An exposed β-strand poses a particular chemical problem. Its backbone offers hydrogen bonds to almost any partner strand, so a binder must use its side chains to hold the right shape and fit the neighboring surface. Our target, a polymer-forming cytoskeletal protein from Comamonas, presents such strands, with hydrophobic and charged side chains close together.

The target sequence is MSTFEIDFQEQNIRARVPAGSELTGSIAYSTGLLLEGKVSGNLQLNGSLVLLQSGHLDGMVEIHGDAYVLGQMSVEKALIHGVLHIGTGAAVSGFVQARDFQLHAGADVSASLNRLT

The starting design, an 81-residue minibinder, is SRSFWTLLIVDPEEARRLLEENPYAVAQVHEDPDGEKLAIVLIPDEEEEEEEEVYVSGDVTIKFGGKTIAANLNLRAPRLN

Here is the predicted structure of the unmutated complex.
């Protein structure tokens, strides 16, 4: 419950941004992303997101997959075509659309969560 | 275990060392008008695994060691077959 079991190959997560790396602007990955650093602005992934405890994601986000959030996600808008998982200790704010949501105990959610139609 | 293409932001000297040590790594060096330079390196965790092609693109500001530099990302990691 407090940790996710994630098959990175099934989730198409083939890229990583390590802690200490900061990218601000517009960025797109052809796969999913393991995010330990900071991305601000516009992010598009052709795969799933894993945002670890050290990770920060701000701005506008579109994810063609699932999202697993353990860090800080502060969006103006996020569009997640799969399931958004929000783990213990995670912080999520802003306007979020997803196919479905799974919130774990201890998640700090101040976001508007809206299921896709 | 896990296999990733890791995006690193480093000095150009460290990028040169990484490229020498990792034959599949790719890099771009970016320079601002004041002559400050940073490198973006895309480096594999495992060299012998088959992986789907990883392409990262965009227009970003990158930060490392007190430097902030505009970068146009266009990095394509090869498939390891």
């Amino acid at each position: 419950m407090s940790t996710f079991e994630i098959d990175f190959q099934e989730q198409n997560i083939r890229a990583r941004v390590p802690a200490g790396s900061e990218l601000t602007g517009s960025i797109a990955y052809s796969t999913g992303l393991l995010l330990e650093g900071k991305v601000s602005g516009n992010l598009q992934l052709n795969g799933s997101l894993v945002l670890l405890q050290s990770g920060h994601l701000d701005g506008m986000v579109e994810i063609h997959g699932d999202a697993y959030v353990l860090g800080q996600m502060s969006v103006e808008k996020a569009l997640i075509h799969g399931v958004l998982h929000i783990g213990t200790g995670a912080a999520v704010s802003g306007f979020v659309q997803a196919r479905d949501f799974q919130l774990h105990a201890g998640a700090d959610v101040s976001a508007s969560l809206n299921r896709l139609t | 275990s896990r296999s990733f293409w890791t995006l690193l932001i480093v000095d150009p000297e460290e990028a040169r060392r990484l490229l020498e040590e990792n034959p599949y790594a790719v890099a771009q060096v970016h320079e601002d008008p004041d002559g400050e330079k940073l490198a973006i390196v895309l480096i594999p965790d495992e060299e012998e695994e088959e992986e789907e092609e990883v392409y990262v693109s965009g227009d970003v500001t990158i930060k490392f060691g007190g430097k902030t530099i505009a970068a146009n990302l266009n990095l394509r990691a090869p498939r390891l077959n």

Every statement about binding comes from a modelled interface, so structures and outcomes alike are computed, not measured.

At the start, the binder's first strand pairs with target R14 and R16, while its fourth runs along target T24 to S30. Each variant is made from the best design so far, the parent sequence, and compared with it.

## Variant 1

Y55L, in the binder's fourth strand, ranks worse. The tyrosine uses its backbone to hydrogen-bond with target S30, and with leucine there is no reliable model of the complex. The aromatic side chain may help support this strand, but we have no new contacts to examine.

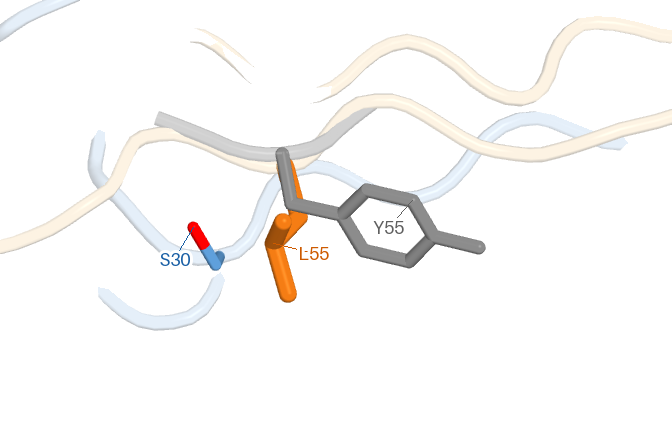
Y55L beside target S30, with the old side chain gray, the new one orange and the target's residues blue. The close-ups each come from a single predicted structure, whose polar contacts are dashed; only those that persist from model to model count as bonds in the text.

## Variant 2

Further along that strand, I62Y is predicted to bind worse. The isoleucine only grazes target E22 and L23, and the tyrosine version yields no trustworthy placement. Perhaps the larger ring does not fit, though that is a guess.

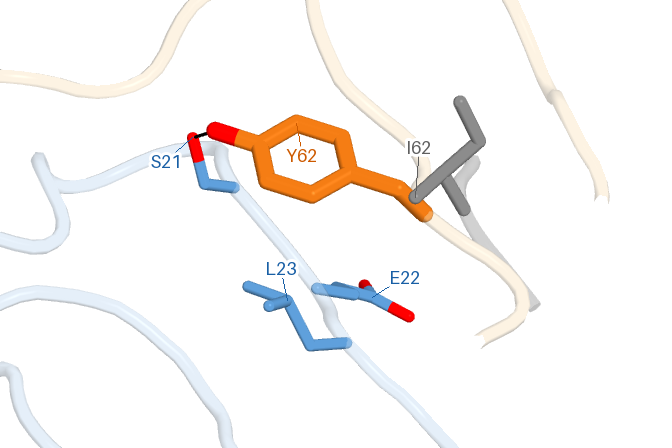
I62Y near target S21, E22 and L23.

## Variant 3

E50F/S57T ranks far better and becomes the parent sequence. In a binder loop, E50 has no lasting target contact, and F50 only brushes target R14. T57 keeps the serine's backbone pairing with target A28.

These contacts hardly explain so large a gain. Threonine's branched side chain favors strands, and removing E50 thins a very acidic stretch, but we cannot separate the two effects.

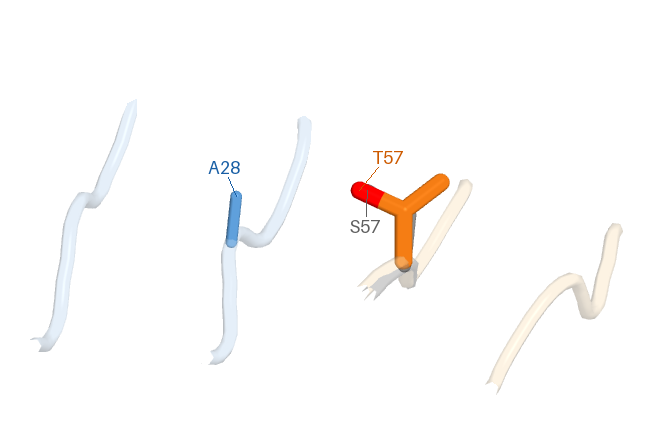
S57T beside target A28.

## Variant 4

T57N/D59N is computed to be strongly unfavorable. Both binder positions keep their backbone bonds, to target A28 and S26 respectively, so the contacts offer no explanation. Asparagine suits strands less well than threonine, and the second edit removes a charge; either could matter.

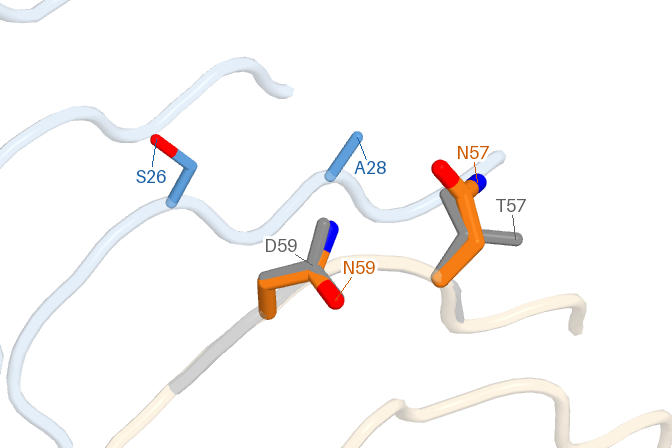
T57N/D59N alongside target S26 and A28.

## Variant 5

V29T/I43V/F64H is predicted to bind better, and we carry all three edits forward. They lie in the binder's second, third and fourth strands, and none touches the target consistently before or after. Elsewhere, binder I9 now meets target S21, and binder V54 meets target Y29. The benefit may come indirectly, through how the binder's own sheet settles.

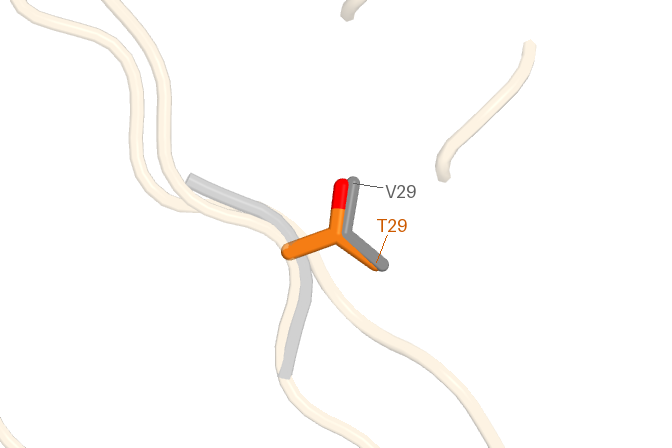
V29T, with no target residue close enough to be drawn.

## Variant 6

With F4I/I9R, both in the first strand, the design ranks far worse. F4 nestles among target F8, I13, R14, A15, R16 and L34, whereas isoleucine reaches only F8 and A15. I9 lies against target S21 and L23, and arginine makes no stable contact.

Binder L7 and V60 also lose L23. Stripping away this hydrophobic packing probably outweighs new contacts, such as binder K63 pairing with target E22.

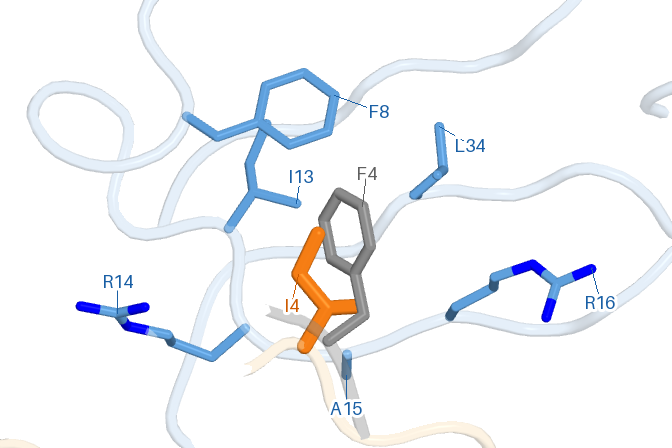
F4I among target F8, I13, R14, A15, R16 and L34.

## Variant 7

V60S is expected to hurt. This fourth-strand valine rests against target L23, T24, G25 and I27, and serine exchanges that packing for a hydrogen bond to the T24 backbone. Binder V54 also loses target Y29, while Y55 gains packing with target S30. A small polar group seems a poor substitute for a nonpolar one between leucine and isoleucine.

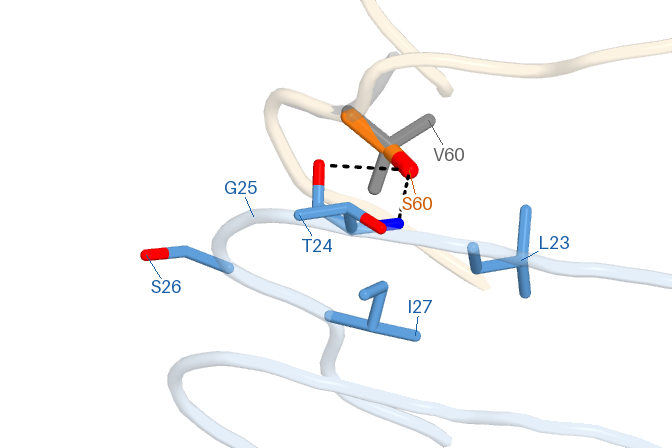
V60S beside target L23, T24, G25 and I27.

## Variant 8

W5T, in the first strand, is computed to be favorable and joins the parent sequence. Tryptophan and threonine make the same backbone bonds to target R14 and R16, so the ring is apparently dispensable.

Binder V56 and L73 gain packing against target I27, while binder T6 loses its hydrogen bond to R16, I9 its contact with S21, and E53 its bond to S30. The compact, strand-favoring threonine may let the sheet sit more comfortably.

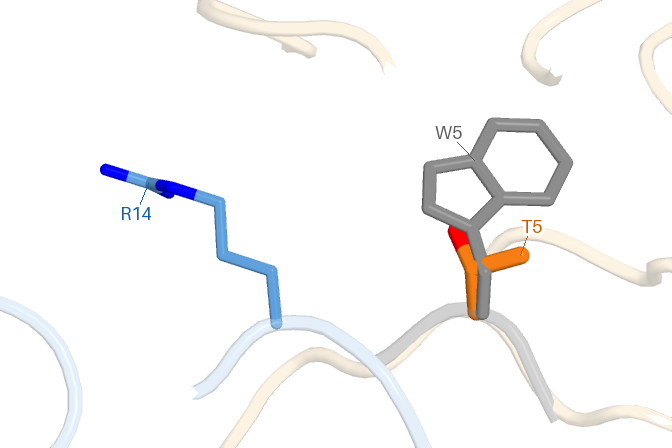
W5T next to target R14.

## Variant 9

The pair E36D/T61I ranks worse. Position 36, in the third strand, stays clear of the target with either acid. Position 61, in the fourth, keeps its backbone pairing with target T24. The contacts leave the decline unexplained, and this comparison cannot assign it to one edit.

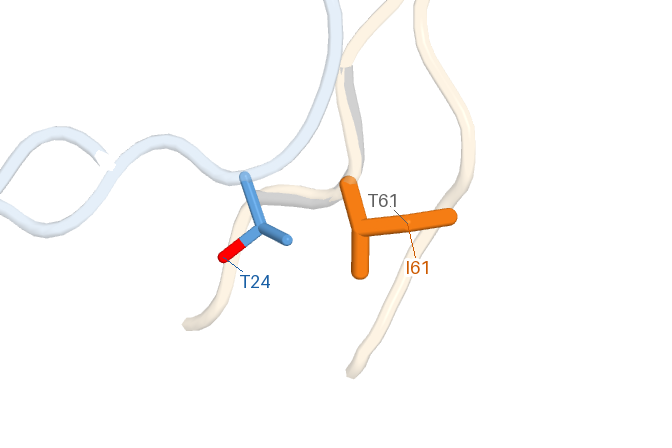
T61I beside target T24.

## Variant 10

R2T/L7M/V60L is predicted to bind far worse. Binder T2 touches target F8 as the arginine does, and M7 keeps the leucine's contacts while adding target V17. L60 retains target L23 and G25 but trades T24 for S26 and I27.

New contacts form at binder positions 62 to 64, yet V54 loses target Y29 and L73 loses I27. The longer side chains may shift the sheet, gaining at one end and losing at the other.

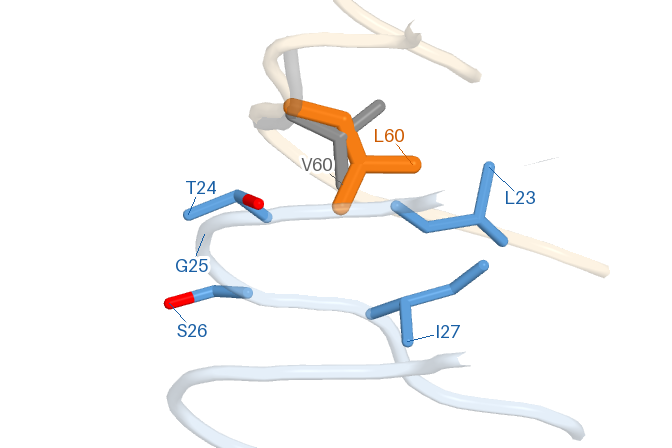
V60L among target L23, T24, G25, S26 and I27.

## Variant 11

A large loss is computed for T5E/V54Y/V60L. Binder E5 forms a salt bridge with target R16, but the threonine's backbone bonds to R14 and R16 disappear. Y54 keeps target R14 and swaps Y29 for T31, while L60 holds only L23.

Binder R2 also loses target F8, and F4 loses I13 and R16. The first strand appears to loosen, and neither the salt bridge nor additions at binder positions 55, 62 and 63 compensate.

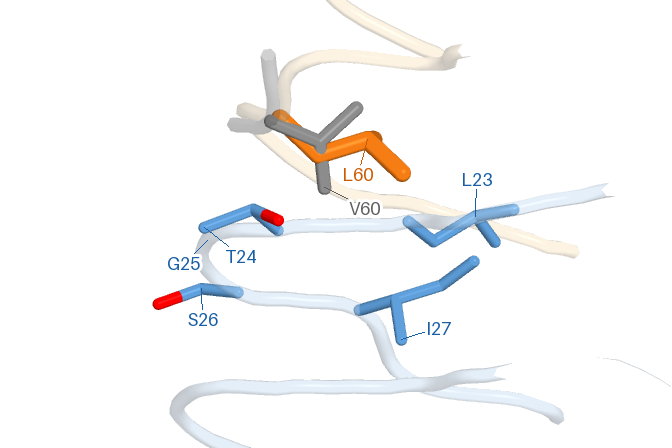
V60L shown with target L23 through I27.

## Variant 12

On its own, T61I ranks worse, so it is enough to cause a decline without E36D. Backbone pairing with target T24 is unchanged. Isoleucine keeps threonine's branching but lacks its hydroxyl, which suggests that this binder position prefers a small polar side chain.

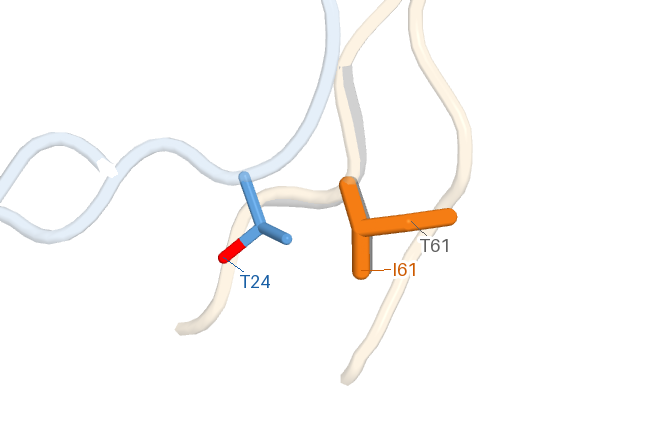
T61I opposite target T24.

## Variant 13

R2P leaves the ranking essentially unchanged, and the parent sequence stays as it is. In the binder's opening loop, proline lies against target F8 just as arginine does. That contact apparently needs no positive charge.

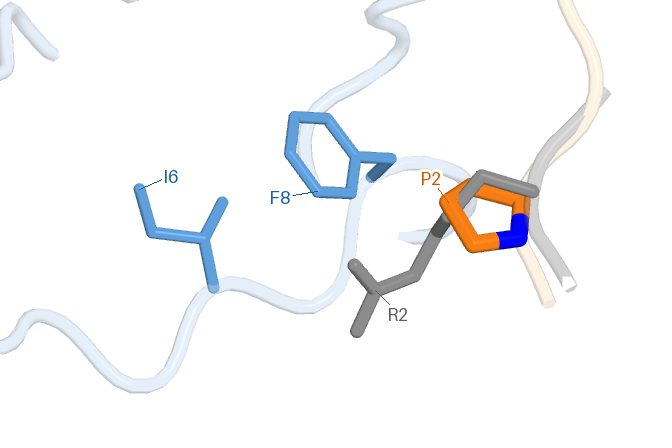
R2P near target I6 and F8.

## Variant 14

Y55S is computed to be unfavorable. Serine preserves the tyrosine's backbone bonds to target S30 and even adds a hydrogen bond to that residue, so the contacts do not account for the loss. Since leucine also ranks worse here, the aromatic ring may help organize the binder's strand.

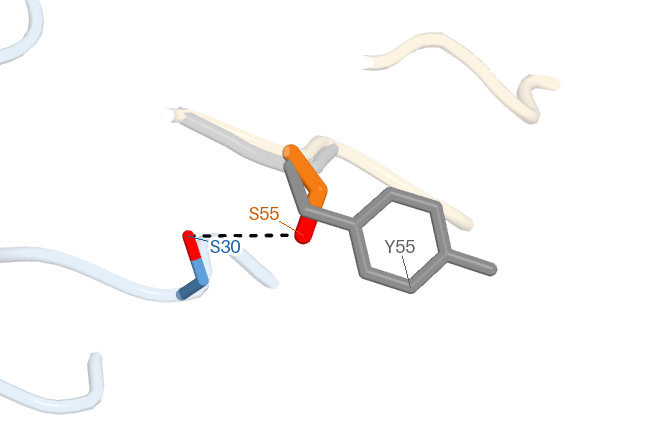
Y55S beside target S30.

## Variant 15

A70P/R79K/L80I is expected to hurt. Position 70 lies in the binder's fifth strand and the others in its terminal loop, all without persistent target contact before or after. Binder E53 regains its bond to target S30, which does not explain a decline. Proline lacks a backbone NH and could disturb the sheet, though it is not tested alone.

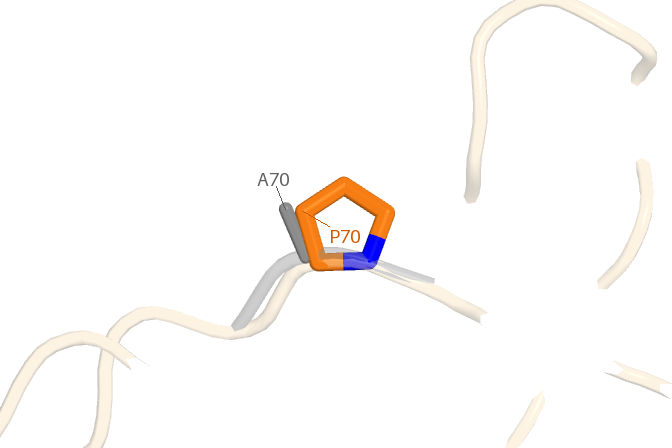
A70P, with no target residue near enough to be shown.

## Variant 16

E52G/V56M ranks far worse. The binder's loop residue E52 lies against target R14 and forms a salt bridge with it, and glycine gives up both interactions. M56 touches target I27 and Y29, as the valine does. The lost charge pair is a plausible cause, but a more flexible loop or methionine's different shape could also contribute.

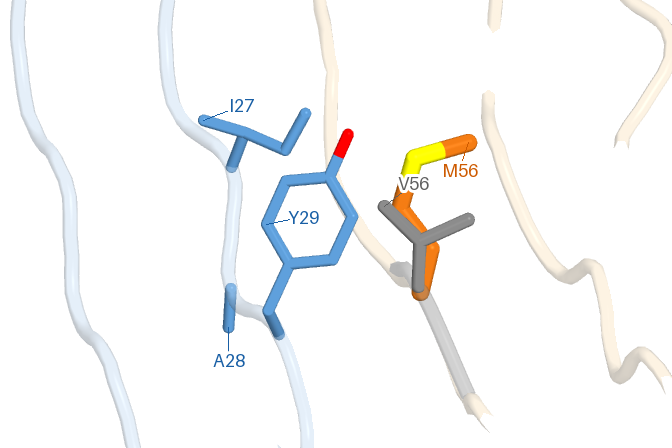
V56M beside target I27, A28 and Y29.

## Variant 17

For S3V/E51D/T57I, the prediction is weaker binding. The two loop positions barely reach the target: V3 adds a glancing contact with I13 to the one with R14, and D51 loses Q9 while still skimming R14. I57 keeps its backbone pairing with target A28 and adds packing against it, and binder E53 bonds to S30 again. These small gains leave the result unexplained.

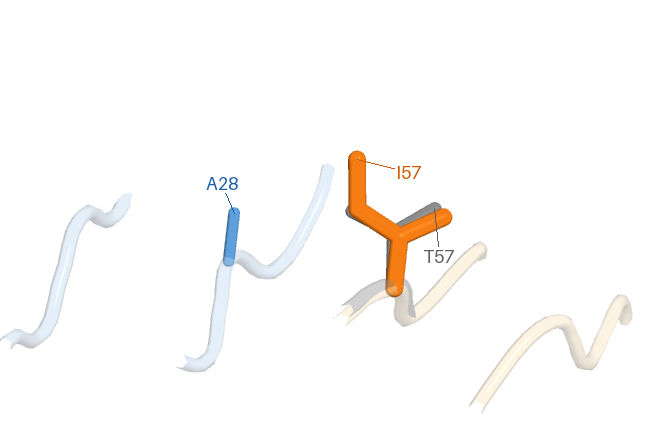
T57I against target A28.

## Variant 18

T61L is computed to be strongly unfavorable, although backbone pairing with target T24 survives. Binder V54 loses target Y29, while T6, E53 and K63 gain contacts with target R16, S30 and E22 respectively. Isoleucine drops threonine's hydroxyl, and leucine drops its β-branching too. The larger penalty suggests that both features count.

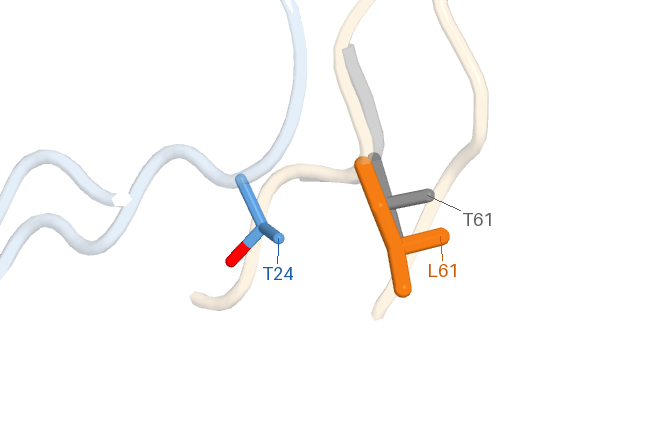
T61L beside target T24.

## What the target wants

The best design overall is variant 8, which carries W5T/V29T/I43V/E50F/S57T/F64H. It ranks far better than the start, and its interface is modelled with confidence.

Its sequence is SRSFTTLLIVDPEEARRLLEENPYAVAQTHEDPDGEKLAIVLVPDEEEEFEEEVYVTGDVTIKHGGKTIAANLNLRAPRLN

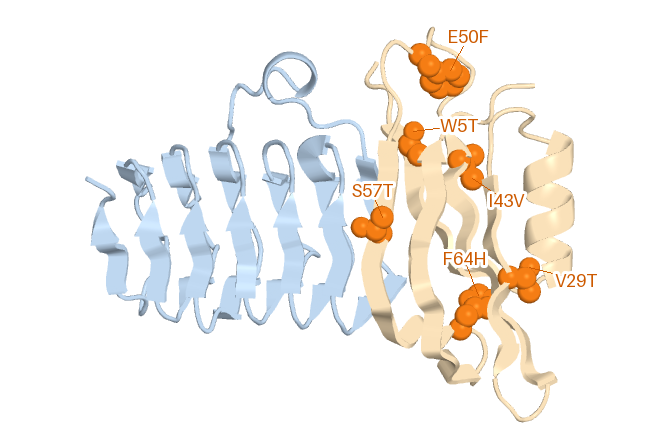
The final complex, with the target pale blue, the binder pale orange and side chains that differ from the start as orange spheres.

The predictions favor a binder that pairs backbones in two places: positions 5 and 7 with target R14 and R16, and positions 55, 57, 59 and 61 with target S30, A28, S26 and T24. Threonine is preferred at 5 and 61 and is part of a large gain at 57. Tyrosine is preferred at 55.

They also favor retaining the nonpolar packing around those strands: the ring of binder F4 near target F8 and L34, binder L7, I9 and V60 against target L23, and binder V54, V56 and L73 over target Y29 and I27. An acid at 52, facing target R14, looks worth keeping, while position 2 tolerates proline. Apart from V60, evidence for these packing and charge preferences comes from combined edits or modelled contacts alone.

The predictions disfavor serine at 60, isoleucine or leucine at 61 and tyrosine at 62, and both variants with leucine at 60 rank far worse. An added hydrogen bond or salt bridge is not expected to help when it comes at the cost of strand pairing or hydrophobic fit.